The target is an Imm30 family immunity protein from Bacillaceae, possibly a single domain of it: MDYTDVIHRLKDNRLMHSEQEIILFEEALEEVANTNDDHLIGQLMDVLDDETEQEEVMWGLIHIHTIEYLSGFSPKRGLKQMIAAVPMNIEKSREWMVILHYRILNHDDYRNLFIEALKEADIICKSVVLNLLEDIKDDNPSDFTDKVEEVKKGLCT

The starting binder is a nanobody of 123 residues, numbered sequentially along the chain: QVQLVESGGGLVQAGGSLRLSCTASGRTISGFTLAWFRQAPGKERDRVSAIRLSGRRTWYHDSVKGRFTISRDNAKNTVYLQMNSLKPEDTAVYYCAALDVRYDYPSSGYGYWGQGTQVTVSS

Co-folded model of the target and the binder:
């Protein structure tokens, strides 16, 4: 239940400047992967960092029994944690936030639950997330225009 | 689907420079991590350089660090490899590759490949 130590180890070693930081990060990732506790999603979002030297290792926060896997336990609860984490993390991990939102938008079931979760978010979360979605649309108009407009339309109902 | 086409290869003397280009068609490259690979005869294909979505983060194999520069221009749908101070050991077929981070992970490998362009560095 209390994961403060493993989250601190992930955060302290997230830039992976040395072999020791890589080893410590990977060990903490493995511990997280064994928890099956979807209440960790928000704290895992706080670990992502665009400045990491080991992007392939950091992908372990998204894929291997972590953020995306854990979000499948209770998708709306997972999406609410991801949305709530965006404002504090948008400057540090913009590329990771873009990647996660690409993947949310590409899954119809997740996109519908994302709209519901975003409607329940506070005004700051809504504003930051909507700005991010506009950037995604502008950078990928053929892939994401309809999906981003669907989210925007859903927020109005 | 995306198609990748490399250009800019050729024959150059040691110490010389070349710039490779890889232009994508079919989809924008904005959602792709892009990389250059090379394969010399009888050798495995090795990643030379990679560039993330915005172009702010890059990676270089130690054998090319300081000599090669990867860049991307999303508006032109193109990734570049500027190769300076070329050595005979840089001789290889160079391939452009793309990973679609909208669906895939690095562990699944690069899903899209160009046909390659030959670079030959003579002594």
């Amino acid at each position: 239940m209390d994961y403060t130590d493993v989250i601190h180890r992930l955060k302290d070693n997230r830039l992976m400047h040395s072999e020791q930081e890589i080893i410590l990060f990977e060990e903490a990732l493995e511990e997280v992967a064994n928890t099956n506790d979807d209440h960790l999603i928000g704290q895992l979002m706080d670990v992502l960092d665009d400045e990491t030297e080991q992007e392939e290792v950091m992908w372990g926060l998204i894929h291997i029994h972590t953020i995306e896997y854990l979000s499948g336990f209770s998708p709306k609860r997972g999406l609410k944690q991801m949305i709530a984490a965006v404002p504090m993390n948008i400057e540090k991990s913009r590329e990771w936030m873009v990647i996660l939102h690409y993947r949310i938008l590409n899954h119809d079931d997740y996109r519908n639950l994302f709209i519901e979760a975003l409607k329940e978010a506070d005004i700051i979360c809504k504003s930051v997330v909507l700005n991010l979605l506009e950037d995604i649309k502008d950078d990928n108009p053929s892939d994401f225009t309809d999906k981003v407009e669907e989210v925007k339309k859903g927020l109005c109902t | 689907q995306v198609q990748l086409v490399e250009s800019g290869g050729g024959l150059v003397q040691a110490g010389g420079s070349l710039r490779l280009s890889c232009t994508a068609s079919g989809r924008t490259i904005s959602g792709f991590t892009l990389a250059w690979f090379r394969q010399a005869p009888g050798k495995e294909r090795d990643r030379v350089s990679a560039i993330r979505l915005s172009g702010r983060r890059t990676w270089y194999h130690d054998s090319v660090k300081g000599r090669f520069t990867i860049s991307r221009d999303n508006a032109k749908n193109t990734v570049y490899l500027q190769m300076n101070s070329l050595k005979p050991e840089d001789t290889a077929v160079y391939y452009c590759a793309a990973l679609d981070v909208r669906y895939d992970y690095p562990s699944s490998g690069y899903g899209y490949w160009g046909q390659g362009t030959q670079v030959t560095v003579s002594s």

The site on the target combines an acidic stretch from D50 to E56, a helical surface bearing W59, I99, Y102 and R103, and a second acidic patch at D139 and D143. The binder meets these mainly with CDR2, CDR3 and CDR1, respectively. Nothing here is measured in the laboratory: structures and outcomes alike are computed predictions.

The first variant, with R to Y at position 57 and R to I at position 102, is predicted to bind better than the start and becomes the current lead. In CDR2, Y57 gives up a salt bridge to target E51 and a hydrogen bond to the D50 backbone, but lies against D50, E51 and E95. In CDR3, I102 loses a salt bridge to target D143 and packs against Y102, N106 and F144. Close packing may be worth more than charge pairing here, although the two edits cannot be separated.

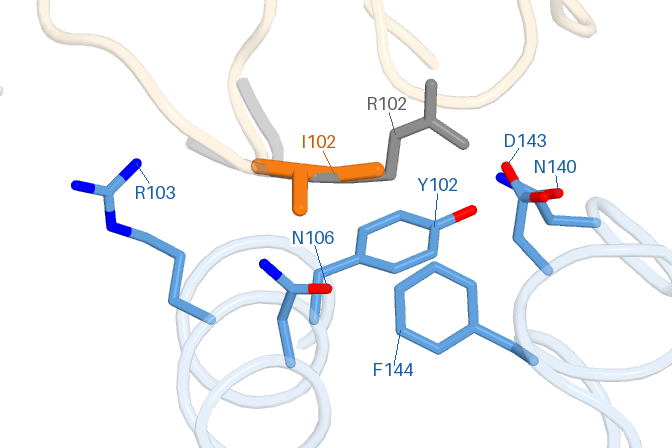
R to I at position 102, near target Y102, N106 and F144, with the old side chain gray, the new one orange and target residues blue. Each close-up shows one of several predicted models, with close polar atoms joined by dashes; a bond that most other predictions lack is treated as absent in the text.

With S to N at position 30 and G to K at position 31, predicted binding is enhanced, and both CDR1 edits are carried forward. N30 keeps the serine's hydrogen bond to the backbone of target D139. K31 forms a salt bridge with target D143, which the glycine could not reach, and this plausibly contributes to the gain.

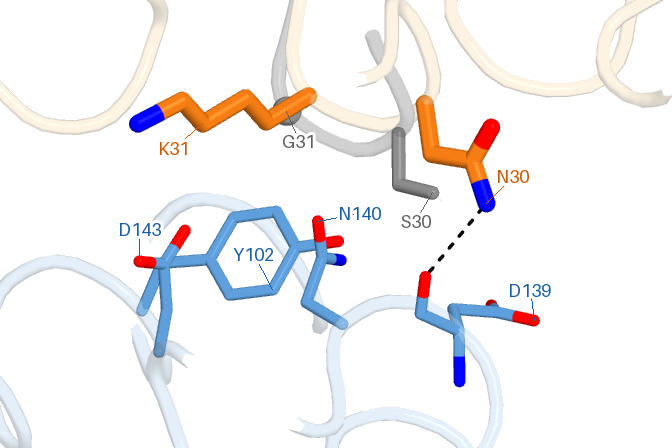
S to N at position 30 and G to K at position 31, near target D139 and D143.

Versus the current lead, Y to F at position 105 with P to V at position 106 is predicted to bind far worse. F105 still touches target W59 and H63 but leaves R103, and binder D104 loses its backbone hydrogen bond to that arginine. V106 retains the proline's contacts with target E56 and W59. Removing the hydroxyl or the rigid proline ring may unsettle CDR3.

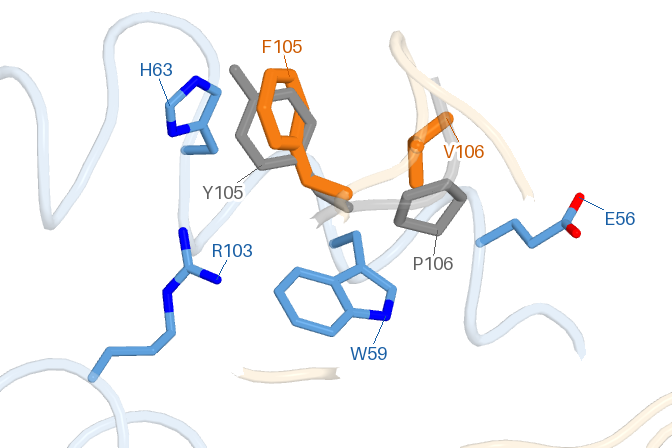
Y to F at position 105 and P to V at position 106, near target E56, W59, H63 and R103.

The next variant carries N to G at position 30 and D to S at position 104, and is expected to bind much more weakly than the current lead. G30 loses the hydrogen bond to target D139, and S104 the one to target R103. The latter came from the binder's backbone, suggesting that the side chain at position 104 helps set the loop's shape.

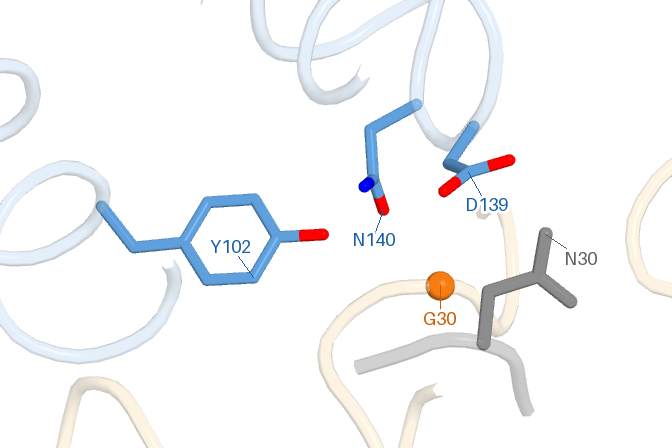
N to G at position 30, near target Y102, D139 and N140.

The variant with R to N at position 52 and Y to N at position 103 is dropped, as it is predicted to bind far worse. In the current lead, R52 hydrogen-bonds to the backbone of target D50 and rests on D50 and E55, while binder Y103 packs and hydrogen-bonds with target N106. The shorter asparagines may not span these distances, but the complex is too uncertain to assign new contacts.

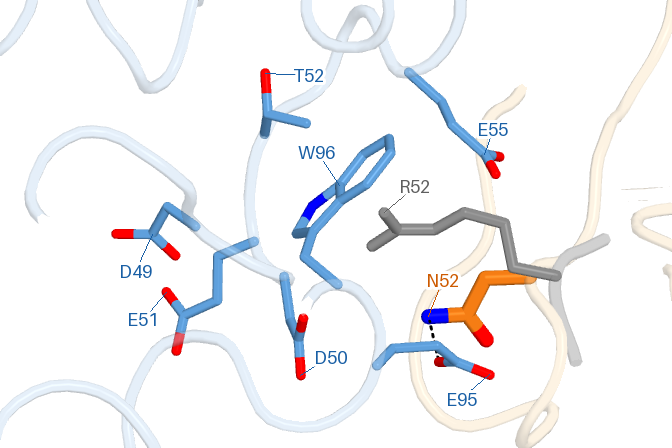
R to N at position 52, near target D50, E55 and E95.

With A to G at position 50 and S to L at position 54, predicted binding is greatly diminished. The alanine only grazes target E55, and the glycine makes no stable contact. L54 packs against target R94 and E95 and keeps the backbone hydrogen bond to E95, but cannot supply the serine's side-chain bond. That loss, or added flexibility from glycine, may outweigh the new packing.

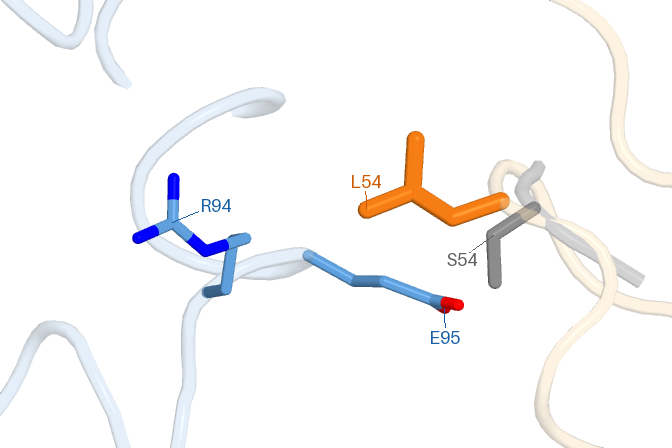
S to L at position 54, near target R94 and E95.

Against the current lead, R to K at position 52 with W to N at position 59 is predicted to bind far worse. K52 forms a salt bridge with target D50 and touches E95, but abandons the arginine's backbone hydrogen bond and its packing on E55. Binder N59 gains a hydrogen bond to target E55, which the tryptophan only brushed. Positive charge alone may not replace arginine's broad guanidinium group, though the tryptophan could also support the binder's fold.

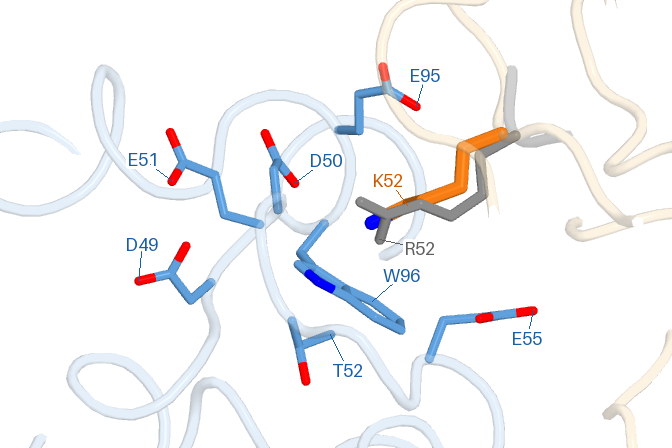
R to K at position 52, near target D50, E55 and E95.

A variant combining Y to T at position 57 and V to E at position 101 is expected to bind much more weakly. No reliable arrangement emerges for the complex. Binder V101 normally sits against target W59, I99 and Y102, a hydrophobic patch likely to disfavor a carboxylate, and threonine offers less surface than the ring of Y57.

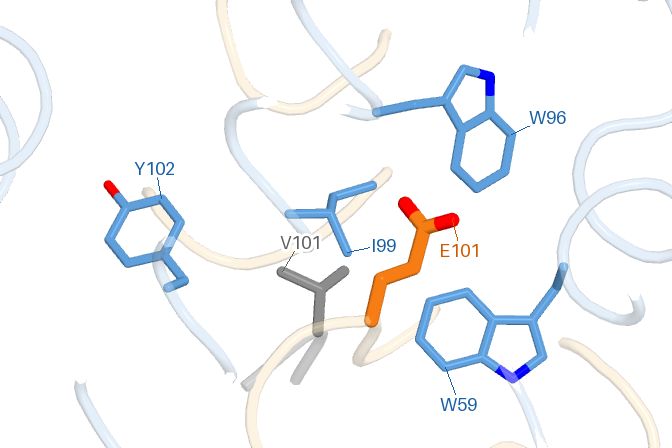
V to E at position 101, near target W59, I99 and Y102.

The variant with Y to G at position 57 and Y to W at position 103 is also set aside, with far worse predicted binding. Its placement on the target is uncertain. Glycine removes the ring that covers target D50, E51 and E95, while tryptophan may not reproduce the tyrosine's hydrogen bond to target N106.

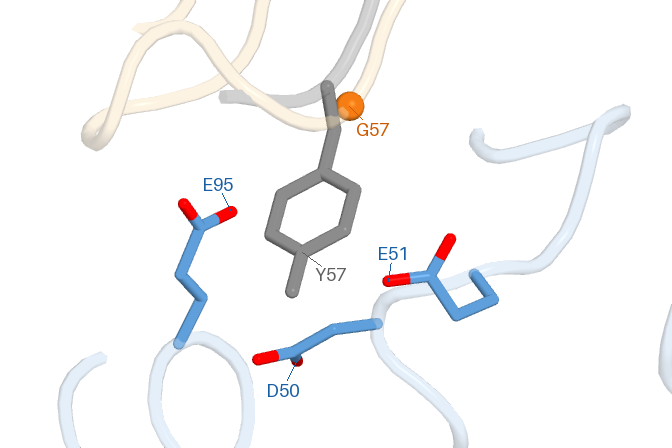
Y to G at position 57, near target D50, E51 and E95.

With Y to T at position 57 and V to L at position 101, predicted binding is sharply diminished, again without a dependable model of the complex. Leucine preserves the hydrophobic character that suits target W59 and I99, so charge at position 101 cannot explain both T57 variants. The shared threonine may be responsible, or the patch may accept only a compact side chain.

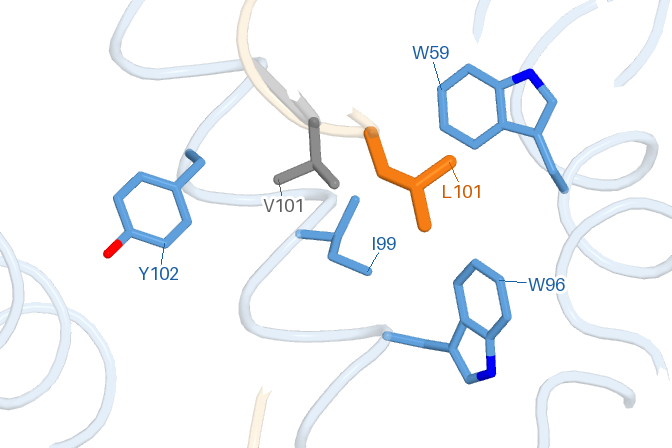
V to L at position 101, near target W59, I99 and Y102.

Relative to the current lead, L to Y at position 53 with Y to K at position 57 is predicted to bind far worse. Y53 packs against target E95, V98, I99 and Y102, which the leucine scarcely reaches, and hydrogen-bonds to the E95 backbone. K57 trades the tyrosine's packing for a salt bridge with target E51. Binder N30 also loses its bond to target D139, so the local gains may come at the cost of the wider fit.

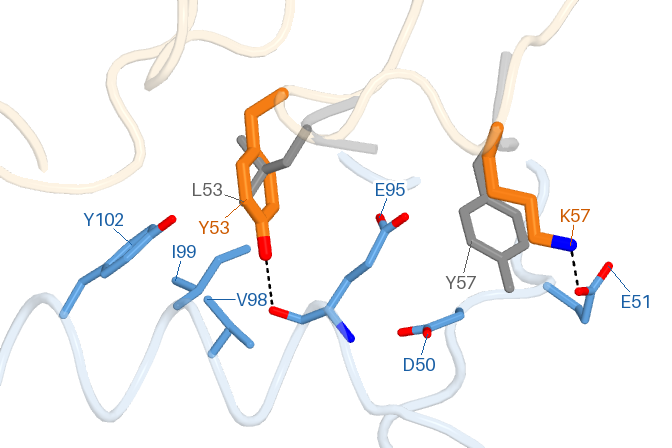
L to Y at position 53 and Y to K at position 57, near target E51, E95, V98 and Y102.

The next variant has Y to V at position 57 and I to L at position 102, and is expected to bind much more weakly. Its contacts cannot be assigned with confidence. Leucine could fit target Y102 and F144 less well than isoleucine, but losing the ring at position 57 is an equally available explanation.

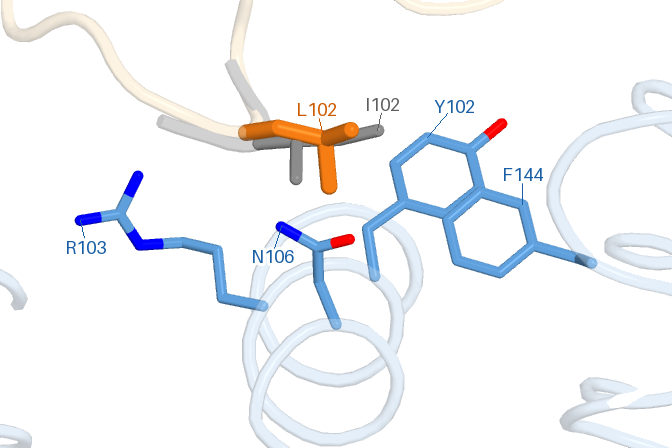
I to L at position 102, near target Y102, N106 and F144.

The variant with K to R at position 31 and R to Y at position 56 shows no predicted gain or loss, and the current lead stands. R31 keeps the salt bridge to target D143 and adds packing on Y102. Position 56 goes from no stable contact to a glancing one with target E51, consistent with a peripheral role.

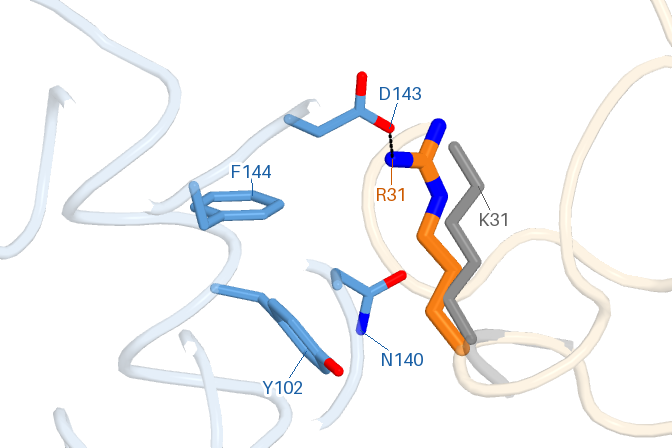
K to R at position 31, near target Y102 and D143.

With K to H at position 31 and D to E at position 104, predicted binding is enhanced, and this variant becomes the current lead. H31 replaces the salt bridge to target D143 with a hydrogen bond and sets its ring against target Y102. E104 preserves the charge and the backbone bond to target R103. Since R31 also reached Y102 without a gain, the contacts do not fully explain the improvement.

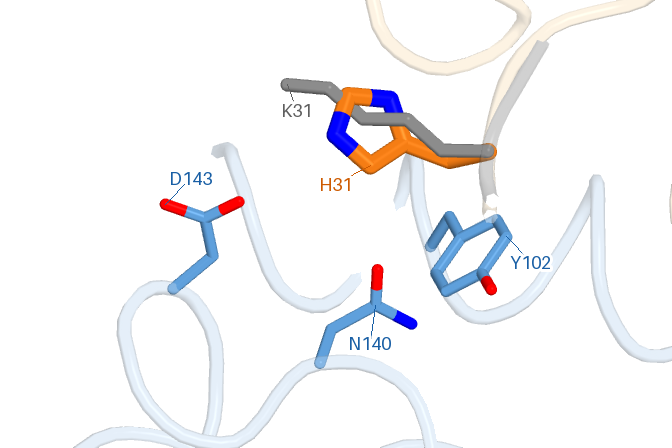
K to H at position 31, near target Y102 and D143.

Versus the current lead, L to V at position 53 with S to Y at position 54 is predicted to bind worse. V53 retreats from the leucine's light contacts with target V98, I99 and Y102. Y54 packs on target E95 and hydrogen-bonds to D139, but loses both of the serine's bonds to E95. As with L54, a larger side chain seems a poor exchange for the small hydroxyl.

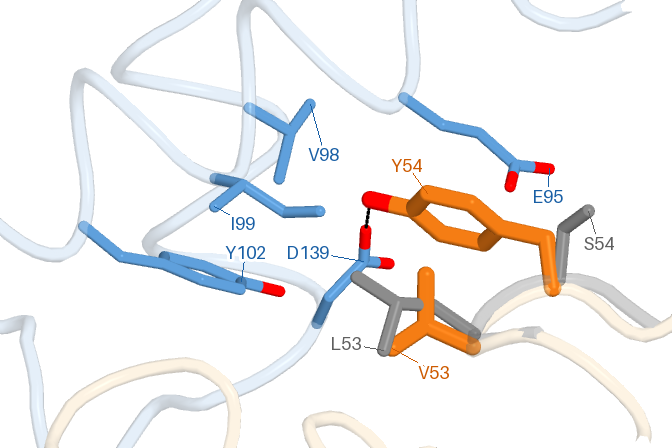
L to V at position 53 and S to Y at position 54, near target E95, V98 and D139.

A variant with Y to R at position 57 and S to D at position 107 is expected to bind more weakly. R57 recovers its original bonds to target D50 and E51 but gives up packing on D50 and E95. D107 hydrogen-bonds to target H63, which the serine only skims, while binder H31 loses its bond to target D143. The result fits a preference for tyrosine at position 57 without isolating it.

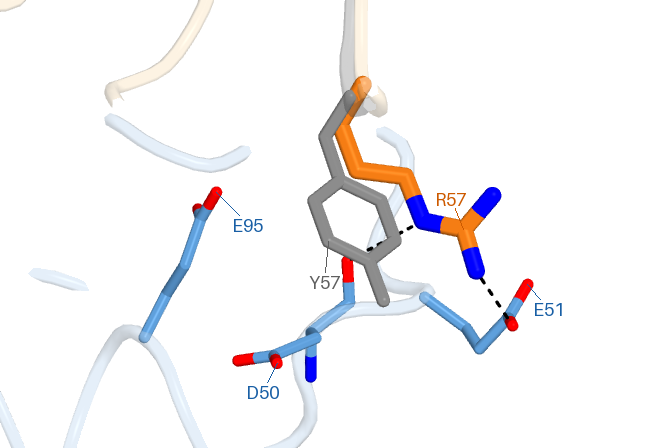
Y to R at position 57, near target D50, E51 and E95.

The variant with Y to F at position 105 and P to M at position 106 is dropped, being predicted to bind far worse. F105 keeps its packing but cannot make the hydrogen bonds to target E68 and R103 that Y105 forms in this lead. M106 extends the proline's contacts to target E55, while framework R47 loses its salt bridge to that residue. Both F105 variants also remove the proline, so either loss could be responsible.

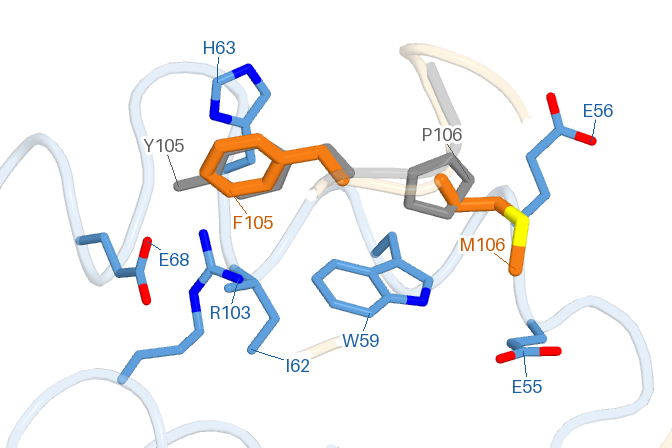
Y to F at position 105 and P to M at position 106, near target E55, W59, E68 and R103.

The best design overall carries N30, H31, Y57, I102 and E104. It has a confidently modelled interface and is predicted to bind far better than the start: QVQLVESGGGLVQAGGSLRLSCTASGRTINHFTLAWFRQAPGKERDRVSAIRLSGRYTWYHDSVKGRFTISRDNAKNTVYLQMNSLKPEDTAVYYCAALDVIYEYPSSGYGYWGQGTQVTVSS

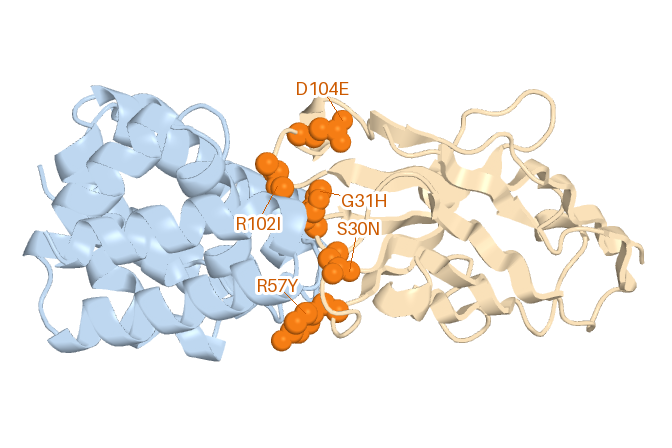
The final complex, with the target pale blue, the binder pale orange and side chains that differ from the start as orange spheres.

Because every variant pairs two edits, preferences at single positions remain inferences. In CDR3, the predictions favor compact hydrophobic side chains, V101 and I102, against target W59, I99, Y102 and F144. They also favor Y103 at target N106, an acidic residue at position 104, and Y105 followed by P106 over target W59. In CDR2 they favor arginine at position 52, a small hydroxyl at 54 for target E95, and tyrosine at 57 across D50, E51 and E95, with framework R47 pairing with target E55 and E56. In CDR1, R27, N30 and H31 supply polar partners for target D139 and D143.

The predictions argue against replacing Y57, shortening R52, enlarging S54 or disturbing Y105 and P106. Although the site is rich in acidic residues, an added salt bridge is no assurance of better predicted binding when it displaces close packing or an existing hydrogen bond.